Scientist: One arginine in a target loop meets three residues of the starting antibody's VL at once. The target is an FKBP-type peptidyl-prolyl cis-trans isomerase from Flavicella.

Its sequence: MRVSIFFLCFVFLYSCKDLEPRKPVNLPKKSELQQSIELNKQLFGYEQELIEQYIKLDTLYSYTNSHKGFWYSYIHKKEKGVTPVKGNTVTFEQEILALDGTVLYDKDRIGQRKYVVDKEHITKGLKEGIKLMKVGEEMKFIFSSFVAFRMNGDNEGIIRENEPVICKLKLIEINNN

The starting Fv: VH: EVKLLESGPGLVAPSESLSITCTISGFSFDLAIISWIRQPPGKGLEWLGVILPFNLKFFNSLFKSRLSITRDNSKSQVFLEMDSLQTDDTAMYYCAKTTTQGTLDYWGQGTSVTVSS VL: EIVMTQSPKFMSTSIGDRVNITCKATQNVKRYLTWYQQKPGQSPQALIFLASSRHTGVPARFTGSGSGTDFTLTINNVKSEDLADYFCLQSLDYPYTFGSGTKLEIK

The predicted pose of the binder on its target:
């Protein structure tokens, strides 16, 4: 198994023996694949607890569970408008934060992004989250790492492996063509 | 505004235990990552350990058998305890807020601990 | 454990000079390297994080470079307030480890 799991704080599973109970000599051995599956379940569970705690603490917002690996709330909601569909070109701004509130990428560093819905590569979370938005809306998303930057993090190393992120997104424009 | 403040005993006798409290304000404490660092007089910095949300902890292997780090979210406090102090444990002790990238981006002012008979 | 080798241990320089301080890691730490400044009688403060990003309020004369195992902090146009100890810290893996430090003196 070559699935490498790099986590911001999960080195303990590979480097710290006192976080695992001492096992009797006669315990059954597991395959490397089975051990990797069990490690992934533990890391998934911890990430879910972090997200749930963030939602509980963020009492200014009422979050909806998308059941697609992300949660969302509105910063500024519009009652009327259309949402993007496949083939539309959307223009949006975003800011990305860690769960502790640290700004990982601000709007100026990212700039405005253009994306052709379902026709270009983008993270799974953004792909599905953008489809919820009307022009002029601002939304606050919480993306699990599995629908964001996954086990490799971002290319620049600013977002770590298996790091959930908060994304504040503003949809500026939808163009048909 | 992020602030951290260490409070410790000042003077400790050899073989006794050390207890230092880090009190934190200006950010969401429950999801915070807090590291402990020390600096012996005239020497460099030594990373002691870290506590993450849900009491996940990692320690410097040199101090692991003597260290305990705990947190109390209701008080916004992190605690460092160290057993069996010797004179070479004399140092300035710091707590620091740690980013997910591992940067110690806000430090307390430190508390001086002297281990002497 | 990842060992950080920092050099020089001591440096004496003049106002206006350019100074280079280096850290070498025993293992690839990617970009997870932070430079700290500690002025006399003060707590350390972050200068450069992720190898090359300036922390809030840090003057542009401080620059960081490198990745992997070799990292450099450069101080351009040294000023009297730059009298300090400088430390690197790797944060790829626990335990995090500091370099031994560089004492910068101004002639």
């Amino acid at each position: 198994m070559r699935v490498s799991i790099f986590f911001l704080c999960f080195v303990f599973l590979y480097s710290c023996k006192d976080l695992e109970p001492r096992k009797p000599v006669n315990l059954p051995k597991k395959s490397e694949l089975q051990q990797s599956i069990e490690l992934n379940k533990q890391l998934f569970g911890y990430e879910q607890e972090l997200i749930e705690q963030y939602i509980k603490l963020d009492t200014l917002y009422s979050y909806t569970n998308s059941h697609k690996g992300f949660w969302y709330s509105y910063i500024h909601k519009k009652e009327k408008g259309v949402t993007p569909v496949k083939g539309n070109t959307v223009t949006f701004e975003q800011e990305i934060l860690a769960l502790d509130g640290t700004v990982l990428y601000d709007k100026d560093r990212i700039g405005q992004r253009k994306y052709v819905v379902d026709k270009e590569h983008i993270t799974k979370g953004l792909k599905e989250g953008i489809k919820l938005m009307k022009v002029g809306e601002e939304m606050k998303f919480i993306f699990s790492s599995f629908v964001a930057f996954r086990m490799n993090g971002d290319n620049e190393g600013i977002i770590r492996e298996n790091e959930p992120v908060i994304c504040k997104l503003k949809l500026i424009e939808i163009n048909n063509n | 505004e992020v602030k951290l403040l260490e409070s410790g005993p000042g003077l400790v006798a050899p073989s006794e235990s050390l207890s230092i409290t880090c009190t934190i304000s200006g950010f969401s404490f429950d999801l915070a990552i807090i590291s402990w660092i020390r600096q012996p007089p005239g020497k460099g910095l030594e990373w002691l350990g870290v506590i993450l949300p849900f009491n996940l902890k990692f320690f410097n292997s040199l101090f692991k058998s003597r260290l305990s780090i705990t947190r109390d979210n209701s008080k916004s406090q992190v605690f460092l305890e160290m057993d069996s102090l010797q004179t070479d444990d004399t140092a300035m002790y710091y707590c620091a807020k740690t980013t997910t990238q591992g940067t110690l981006d806000y430090w307390g002012q430190g508390t001086s601990v002297t281990v002497s008979s | 454990e990842i060992v950080m080798t920092q050099s020089p241990k001591f440096m004496s320089t003049s106002i206006g000079d350019r100074v280079n301080i280096t850290c070498k890691a025993t293992q690839n730490v990617k970009r997870y390297l932070t430079w700290y400044q500690q002025k006399p009688g003060q707590s350390p403060q972050a200068l450069i994080f992720l190898a090359s990003s300036r922390h809030t309020g840090v003057p542009a004369r401080f620059t960081g470079s490198g990745s992997g195992t070799d990292f450099t902090l450069t101080i351009n146009n040294v000023k009297s307030e730059d009298l300090a100890d400088y430390f690197c810290l790797q944060s790829l893996d626990y335990p995090y480890t500091f370099g031994s430090g560089t004492k910068l003196e101004i002639k």

How is the site arranged?

Colleague: That arginine is Arg160. VL and CDR-H3 meet the loops around it, while CDR-H1 and CDR-H2 lie against a helix spanning Tyr46 to Leu57. All structures and binding effects here are computed, not measured. Numbering runs sequentially along each chain, and residues without a VH or VL label are the target's.

Scientist: VL Tyr32, in CDR-L1, rests against Gly157 and Arg160 and hydrogen-bonds to the Gly157 backbone. What does VL Tyr32Glu do?

Colleague: It brings a large predicted loss, with no reliable docking. A carboxylate might seem to suit Arg160, but it probably cannot replace the ring's broad surface and hydrogen-bond donor.

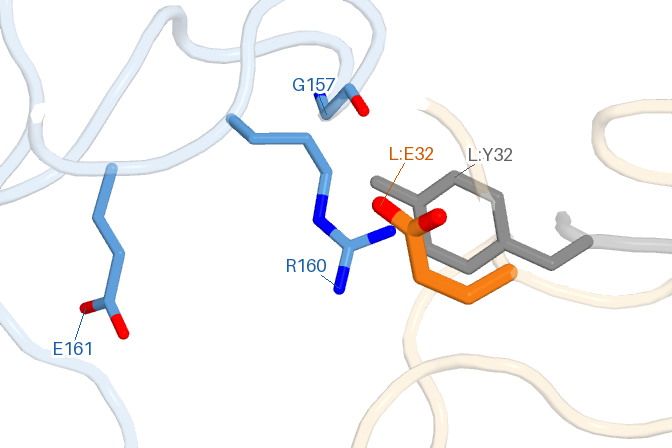
VL Tyr32Glu near Gly157 and Arg160, with the old side chain gray, the new one orange and target residues blue. In every panel, a dashed line is a polar contact in that particular model; a bond that most other predictions lack is treated as absent in the text.

Scientist: VH Asp30, in CDR-H1, hydrogen-bonds to Gln53. How about VH Asp30Glu?

Colleague: The modelled interaction is about as strong, and the parent stays. The longer acid touches Gln53 without that bond, and in the shifted pose the VH Thr100 backbone bonds to Asp100, perhaps compensating.

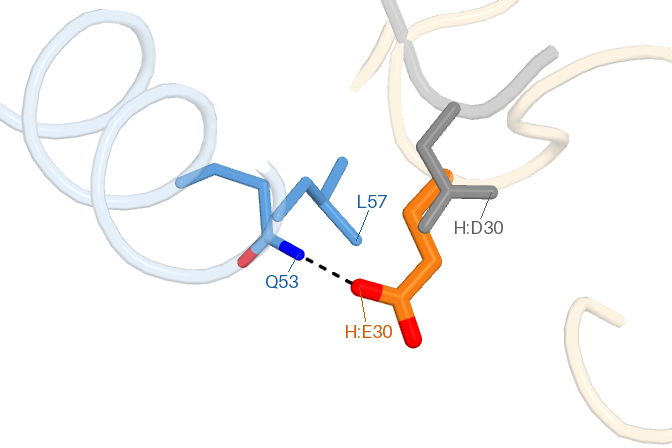
VH Asp30Glu beside Gln53 and Leu57.

Scientist: In CDR-L3, VL Ser91 bonds to Arg160 through its backbone. And VL Ser91Arg?

Colleague: That candidate is predicted to bind far more weakly, and its position on the target becomes uncertain. A bulky positive side chain may crowd and repel Arg160.

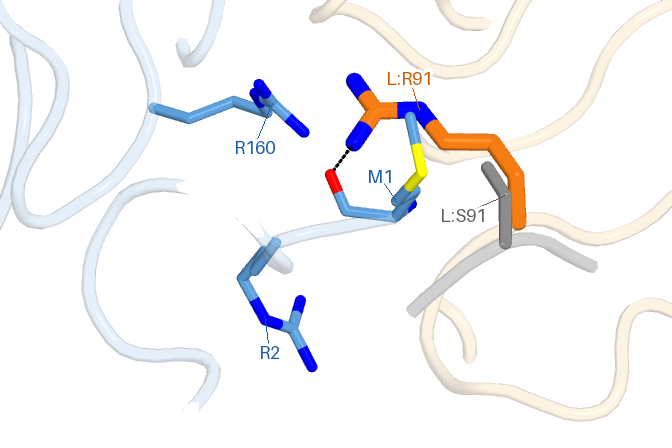
VL Ser91Arg with Met1, Arg2 and Arg160.

Scientist: VH Leu31 nestles among Leu50, Gln53, Tyr54 and Leu57 on the helix. What comes of VH Leu31Thr?

Colleague: The change is computed to be strongly unfavorable, leaving no trustworthy pose. Threonine is shorter and more polar, so it presumably fills this mostly hydrophobic patch poorly.

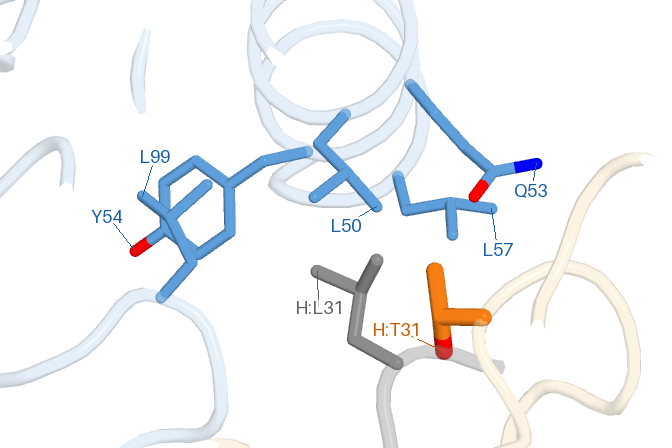
VH Leu31Thr among Leu50, Gln53, Tyr54 and Leu57.

Scientist: VH Phe54, in CDR-H2, covers Tyr46, Glu49, Leu50 and Gln53. What about VH Phe54His?

Colleague: The modelled interaction gets weaker. Histidine still touches Tyr46 and Glu49 and hydrogen-bonds to Gln53, but the pose moves, the Leu50 contact goes, and VH Asp30 loses its own bond to Gln53. The larger, nonpolar ring seems the better match.

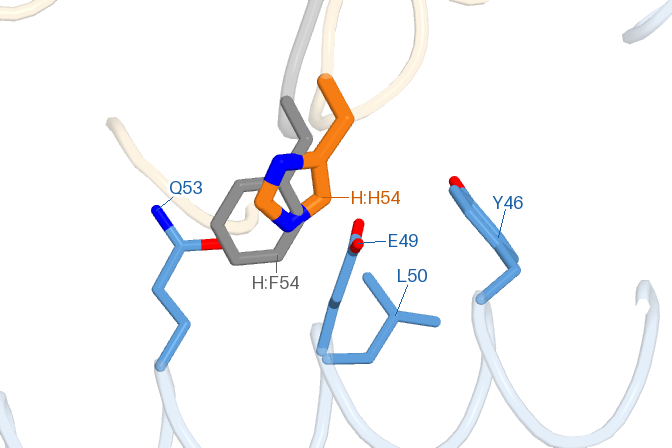
VH Phe54His against Tyr46, Glu49, Leu50 and Gln53.

Scientist: VH Thr100, in CDR-H3, touches Glu163 and hydrogen-bonds to it. How does VH Thr100Phe fare?

Colleague: It is predicted to bind more tightly and becomes the parent. Phenylalanine lies against Leu99 and Asp100, and its backbone bonds to Asp100 and Arg160. As the pose adjusts, VH Gln101 bonds to Arg160 and Glu163, and VL Tyr32 to the Ile158 backbone. The ring probably seats the loop where these bonds can form.

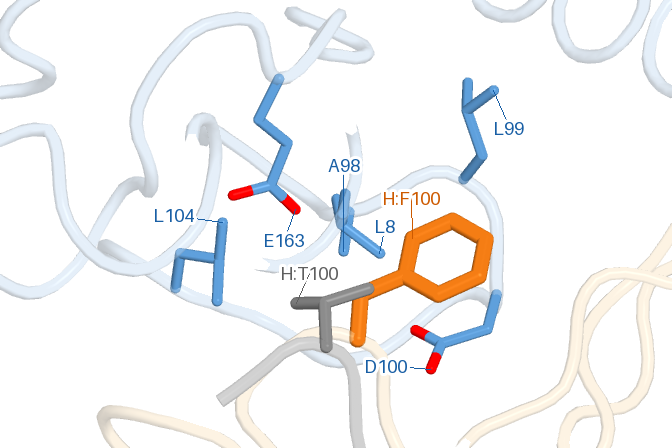
VH Thr100Phe with Leu99, Asp100 and Glu163.

Scientist: VH Lys57, in CDR-H2, has no lasting contact with the target. What happens with VH Lys57Val?

Colleague: Predicted binding hardly moves, so the lysine stays. Valine makes no stable contact either, suggesting this position contributes little.

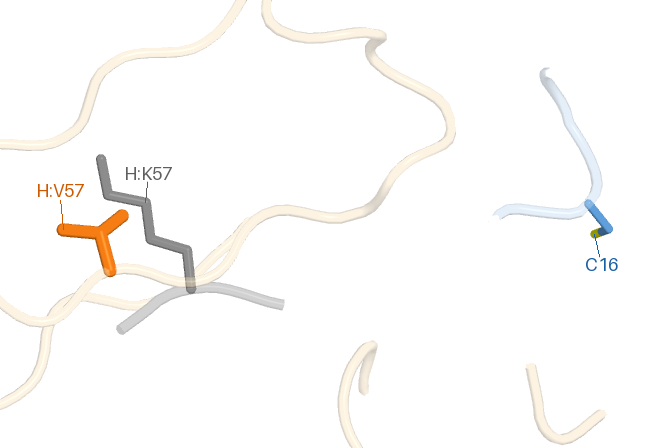
VH Lys57Val with Cys16.

Scientist: Back at VH Leu31, among Leu50, Gln53, Tyr54 and Leu57, what does VH Leu31Gln give?

Colleague: A large predicted loss, with no dependable pose. Glutamine has the reach that threonine lacks, so the two together suggest the patch needs nonpolar surface as well as size.

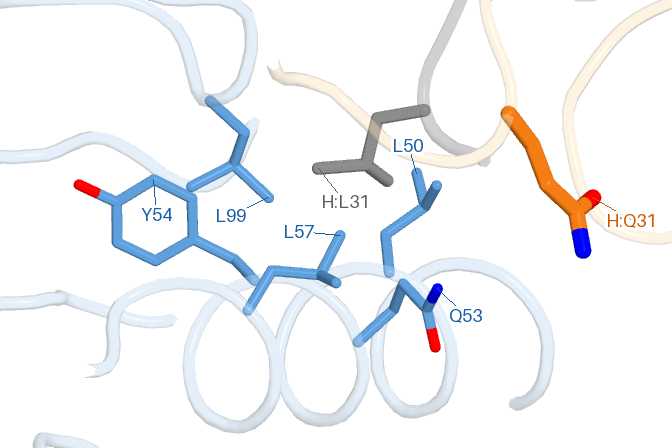
VH Leu31Gln among Leu50, Gln53, Tyr54 and Leu57.

Scientist: VH Leu56, in CDR-H2, leans on Tyr46. And VH Leu56Tyr?

Colleague: It is computed to be neutral and is not kept. Tyrosine still meets Tyr46, and VH Gln101 gains contact with Arg160, but backbone bonds from VH Pro53 to Tyr46 and VH Phe100 to Arg160 disappear. These differences may cancel.

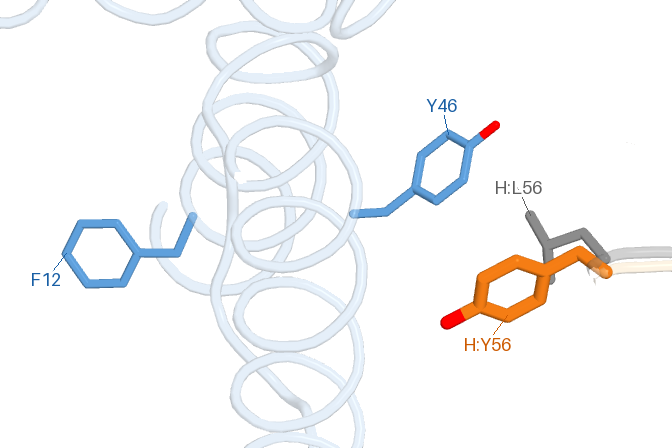
VH Leu56Tyr near Phe12 and Tyr46.

Scientist: VL Leu92, in CDR-L3, offers Arg160 a backbone hydrogen bond. What about VL Leu92Gly?

Colleague: There is no clear predicted gain or loss, and the parent stands. Glycine only grazes Arg160, while VL Tyr32 picks up a bond to the Ile159 backbone. The leucine side chain appears dispensable.

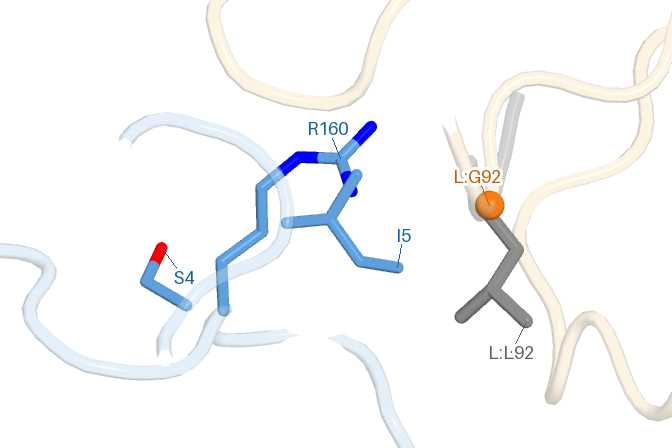
VL Leu92Gly with Ser4, Ile5 and Arg160.

Scientist: VL Tyr94, in the same loop, makes no consistent contact. Does VL Tyr94Phe matter?

Colleague: Predicted binding stays level, so tyrosine remains. Phenylalanine meets Val3, Ser4 and Ile5, but VH Phe100 and VH Gln101 lose their backbone bonds to Arg160, which may offset that.

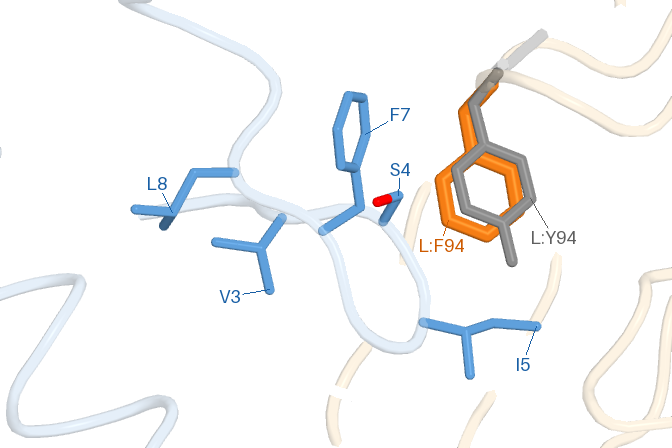
VL Tyr94Phe near Val3, Ser4 and Ile5.

Scientist: VH Phe100 contacts Leu99 and Asp100, with backbone bonds to Asp100 and Arg160. What follows from VH Phe100Ala?

Colleague: The modelled interaction gets much weaker. Alanine keeps only the backbone bond to Asp100, the pose shifts, and VL Tyr32 loses its bond to Ile158. Since threonine also trails phenylalanine, the ring's bulk probably supports the surrounding network.

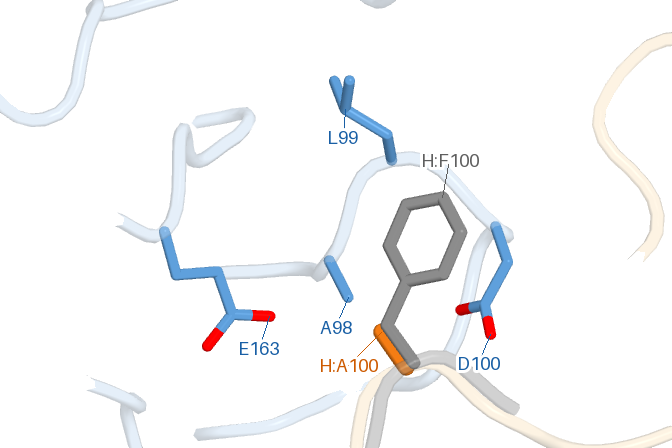
VH Phe100Ala with Leu99, Asp100 and Glu163.

Scientist: VH Phe27, in CDR-H1, has no persistent target contact. How about VH Phe27Leu?

Colleague: It is predicted to bind about as well and is set aside. Leucine also stays clear of the target, but the pose moves: VH Lys97 forms a salt bridge with Asp100, while VL Tyr32 loses its Ile158 bond. That looks like an even trade.

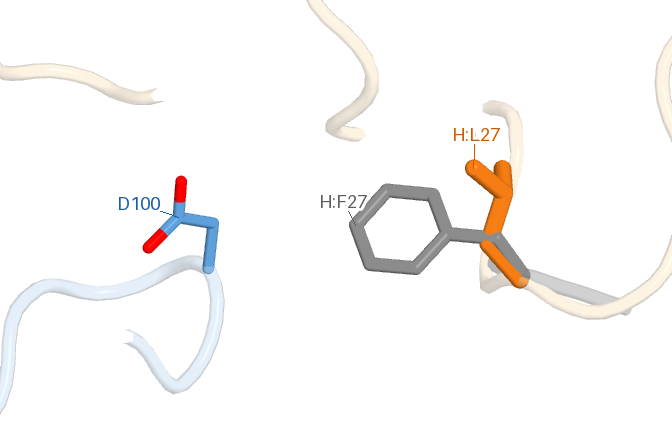
VH Phe27Leu with Asp100.

Scientist: VL Ser53, in CDR-L2, holds no regular contact either. What does VL Ser53Arg do?

Colleague: It is computed to be favorable, making this candidate the parent. Arginine hydrogen-bonds to the backbones of Val103 and Leu104, probably because it reaches carbonyls that serine cannot. It sits near the like-charged Arg109, though VL Arg31 no longer does.

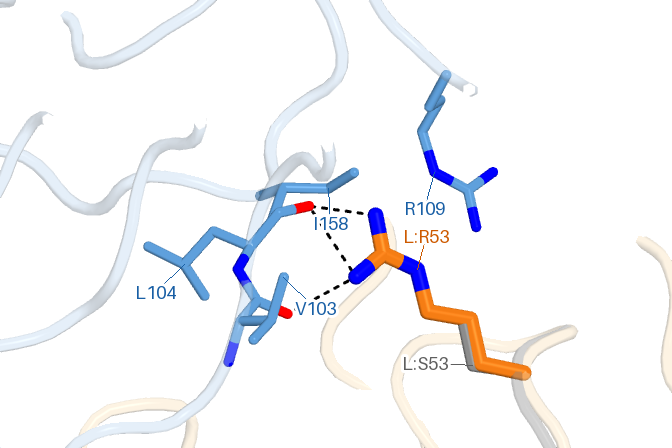
VL Ser53Arg with Val103, Leu104 and Arg109, the old binder laid onto the new pose.

Scientist: VH Gln101, in CDR-H3, touches Leu104 and hydrogen-bonds to Glu163, the Ile158 backbone and, through its own backbone, Arg160. And VH Gln101Arg?

Colleague: A predicted gain, and it is carried forward. In a shifted pose, arginine keeps the Leu104, Ile158 and Arg160 contacts and forms a salt bridge with Glu163. That pairing likely outweighs the positive charge of nearby Arg160.

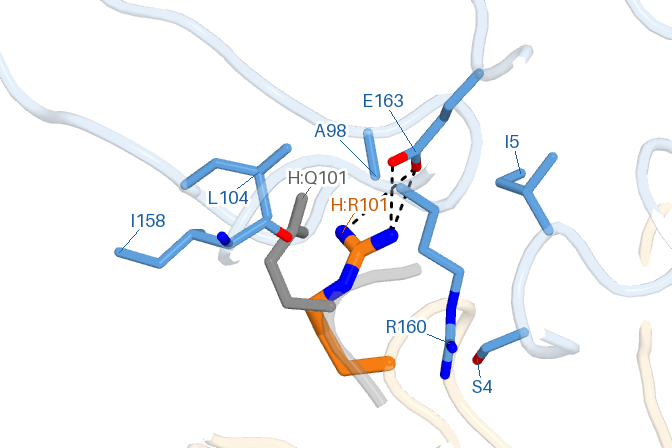
VH Gln101Arg among Leu104, Ile158, Arg160 and Glu163.

Scientist: In this parent, VL Tyr94 just brushes Phe6. What about VL Tyr94Trp?

Colleague: The modelled interaction is essentially unchanged, so the parent stays. The pose moves and tryptophan finds no lasting partner. With all three aromatics performing alike, this position seems peripheral.

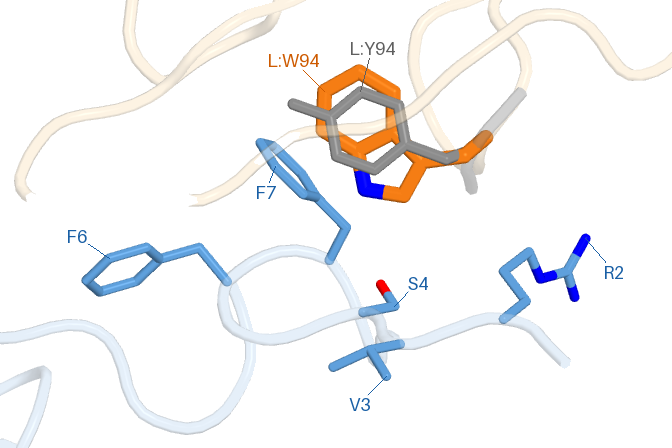
VL Tyr94Trp near Val3, Ser4 and Phe6.

Scientist: VL Arg53 bonds to the Val103 and Leu104 backbones, close to Arg109. How does VL Arg53Met compare?

Colleague: It is predicted to bind more weakly. Methionine only skims Arg109 and Ile158, and both backbone bonds go. In the shifted pose, VL Arg31 and VL Leu50 gain contacts, but VL Tyr32 loses its Ile158 bond and its packing against Gly157. Length alone seems insufficient without arginine's hydrogen-bond donors.

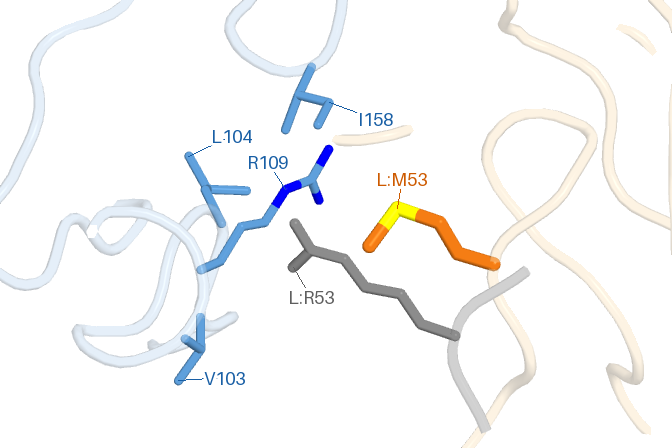
VL Arg53Met with Val103, Leu104, Arg109 and Ile158.

Scientist: Which design comes out best overall?

Colleague: The one carrying VH Thr100Phe + VH Gln101Arg + VL Ser53Arg. It has a confidently modelled interface and is predicted to bind far more tightly than the starting Fv.

Its sequence: VH: EVKLLESGPGLVAPSESLSITCTISGFSFDLAIISWIRQPPGKGLEWLGVILPFNLKFFNSLFKSRLSITRDNSKSQVFLEMDSLQTDDTAMYYCAKTTFRGTLDYWGQGTSVTVSS VL: EIVMTQSPKFMSTSIGDRVNITCKATQNVKRYLTWYQQKPGQSPQALIFLASRRHTGVPARFTGSGSGTDFTLTINNVKSEDLADYFCLQSLDYPYTFGSGTKLEIK

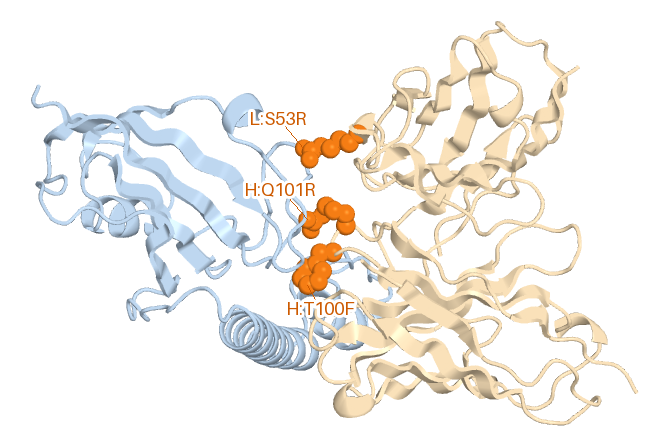
The final complex, with the target pale blue, the binder pale orange and side chains that differ from the start as orange spheres.

Scientist: So what does this target want from a binder?

Colleague: On the helix, the predictions favor nonpolar side chains: leucine at VH 31 and phenylalanine at VH 54. On the loops, they favor a large ring at VH 100 against Leu99, arginine at VH 101 for Glu163, and arginine at VL 53 for the Val103 and Leu104 backbones. Beside Arg160, they favor tyrosine at VL 32 and a small residue such as serine at VL 91. VH 27, 30, 56 and 57 and VL 92 and 94 tolerate the changes tried, without predicted benefit.

They argue against polar replacements at VH 31 and 54, shrinking VH 100, removing the donors at VL 53, an acid at VL 32 and an arginine at VL 91. Positive charge near the target's arginines appears acceptable where the side chain also finds a carboxylate or backbone partner.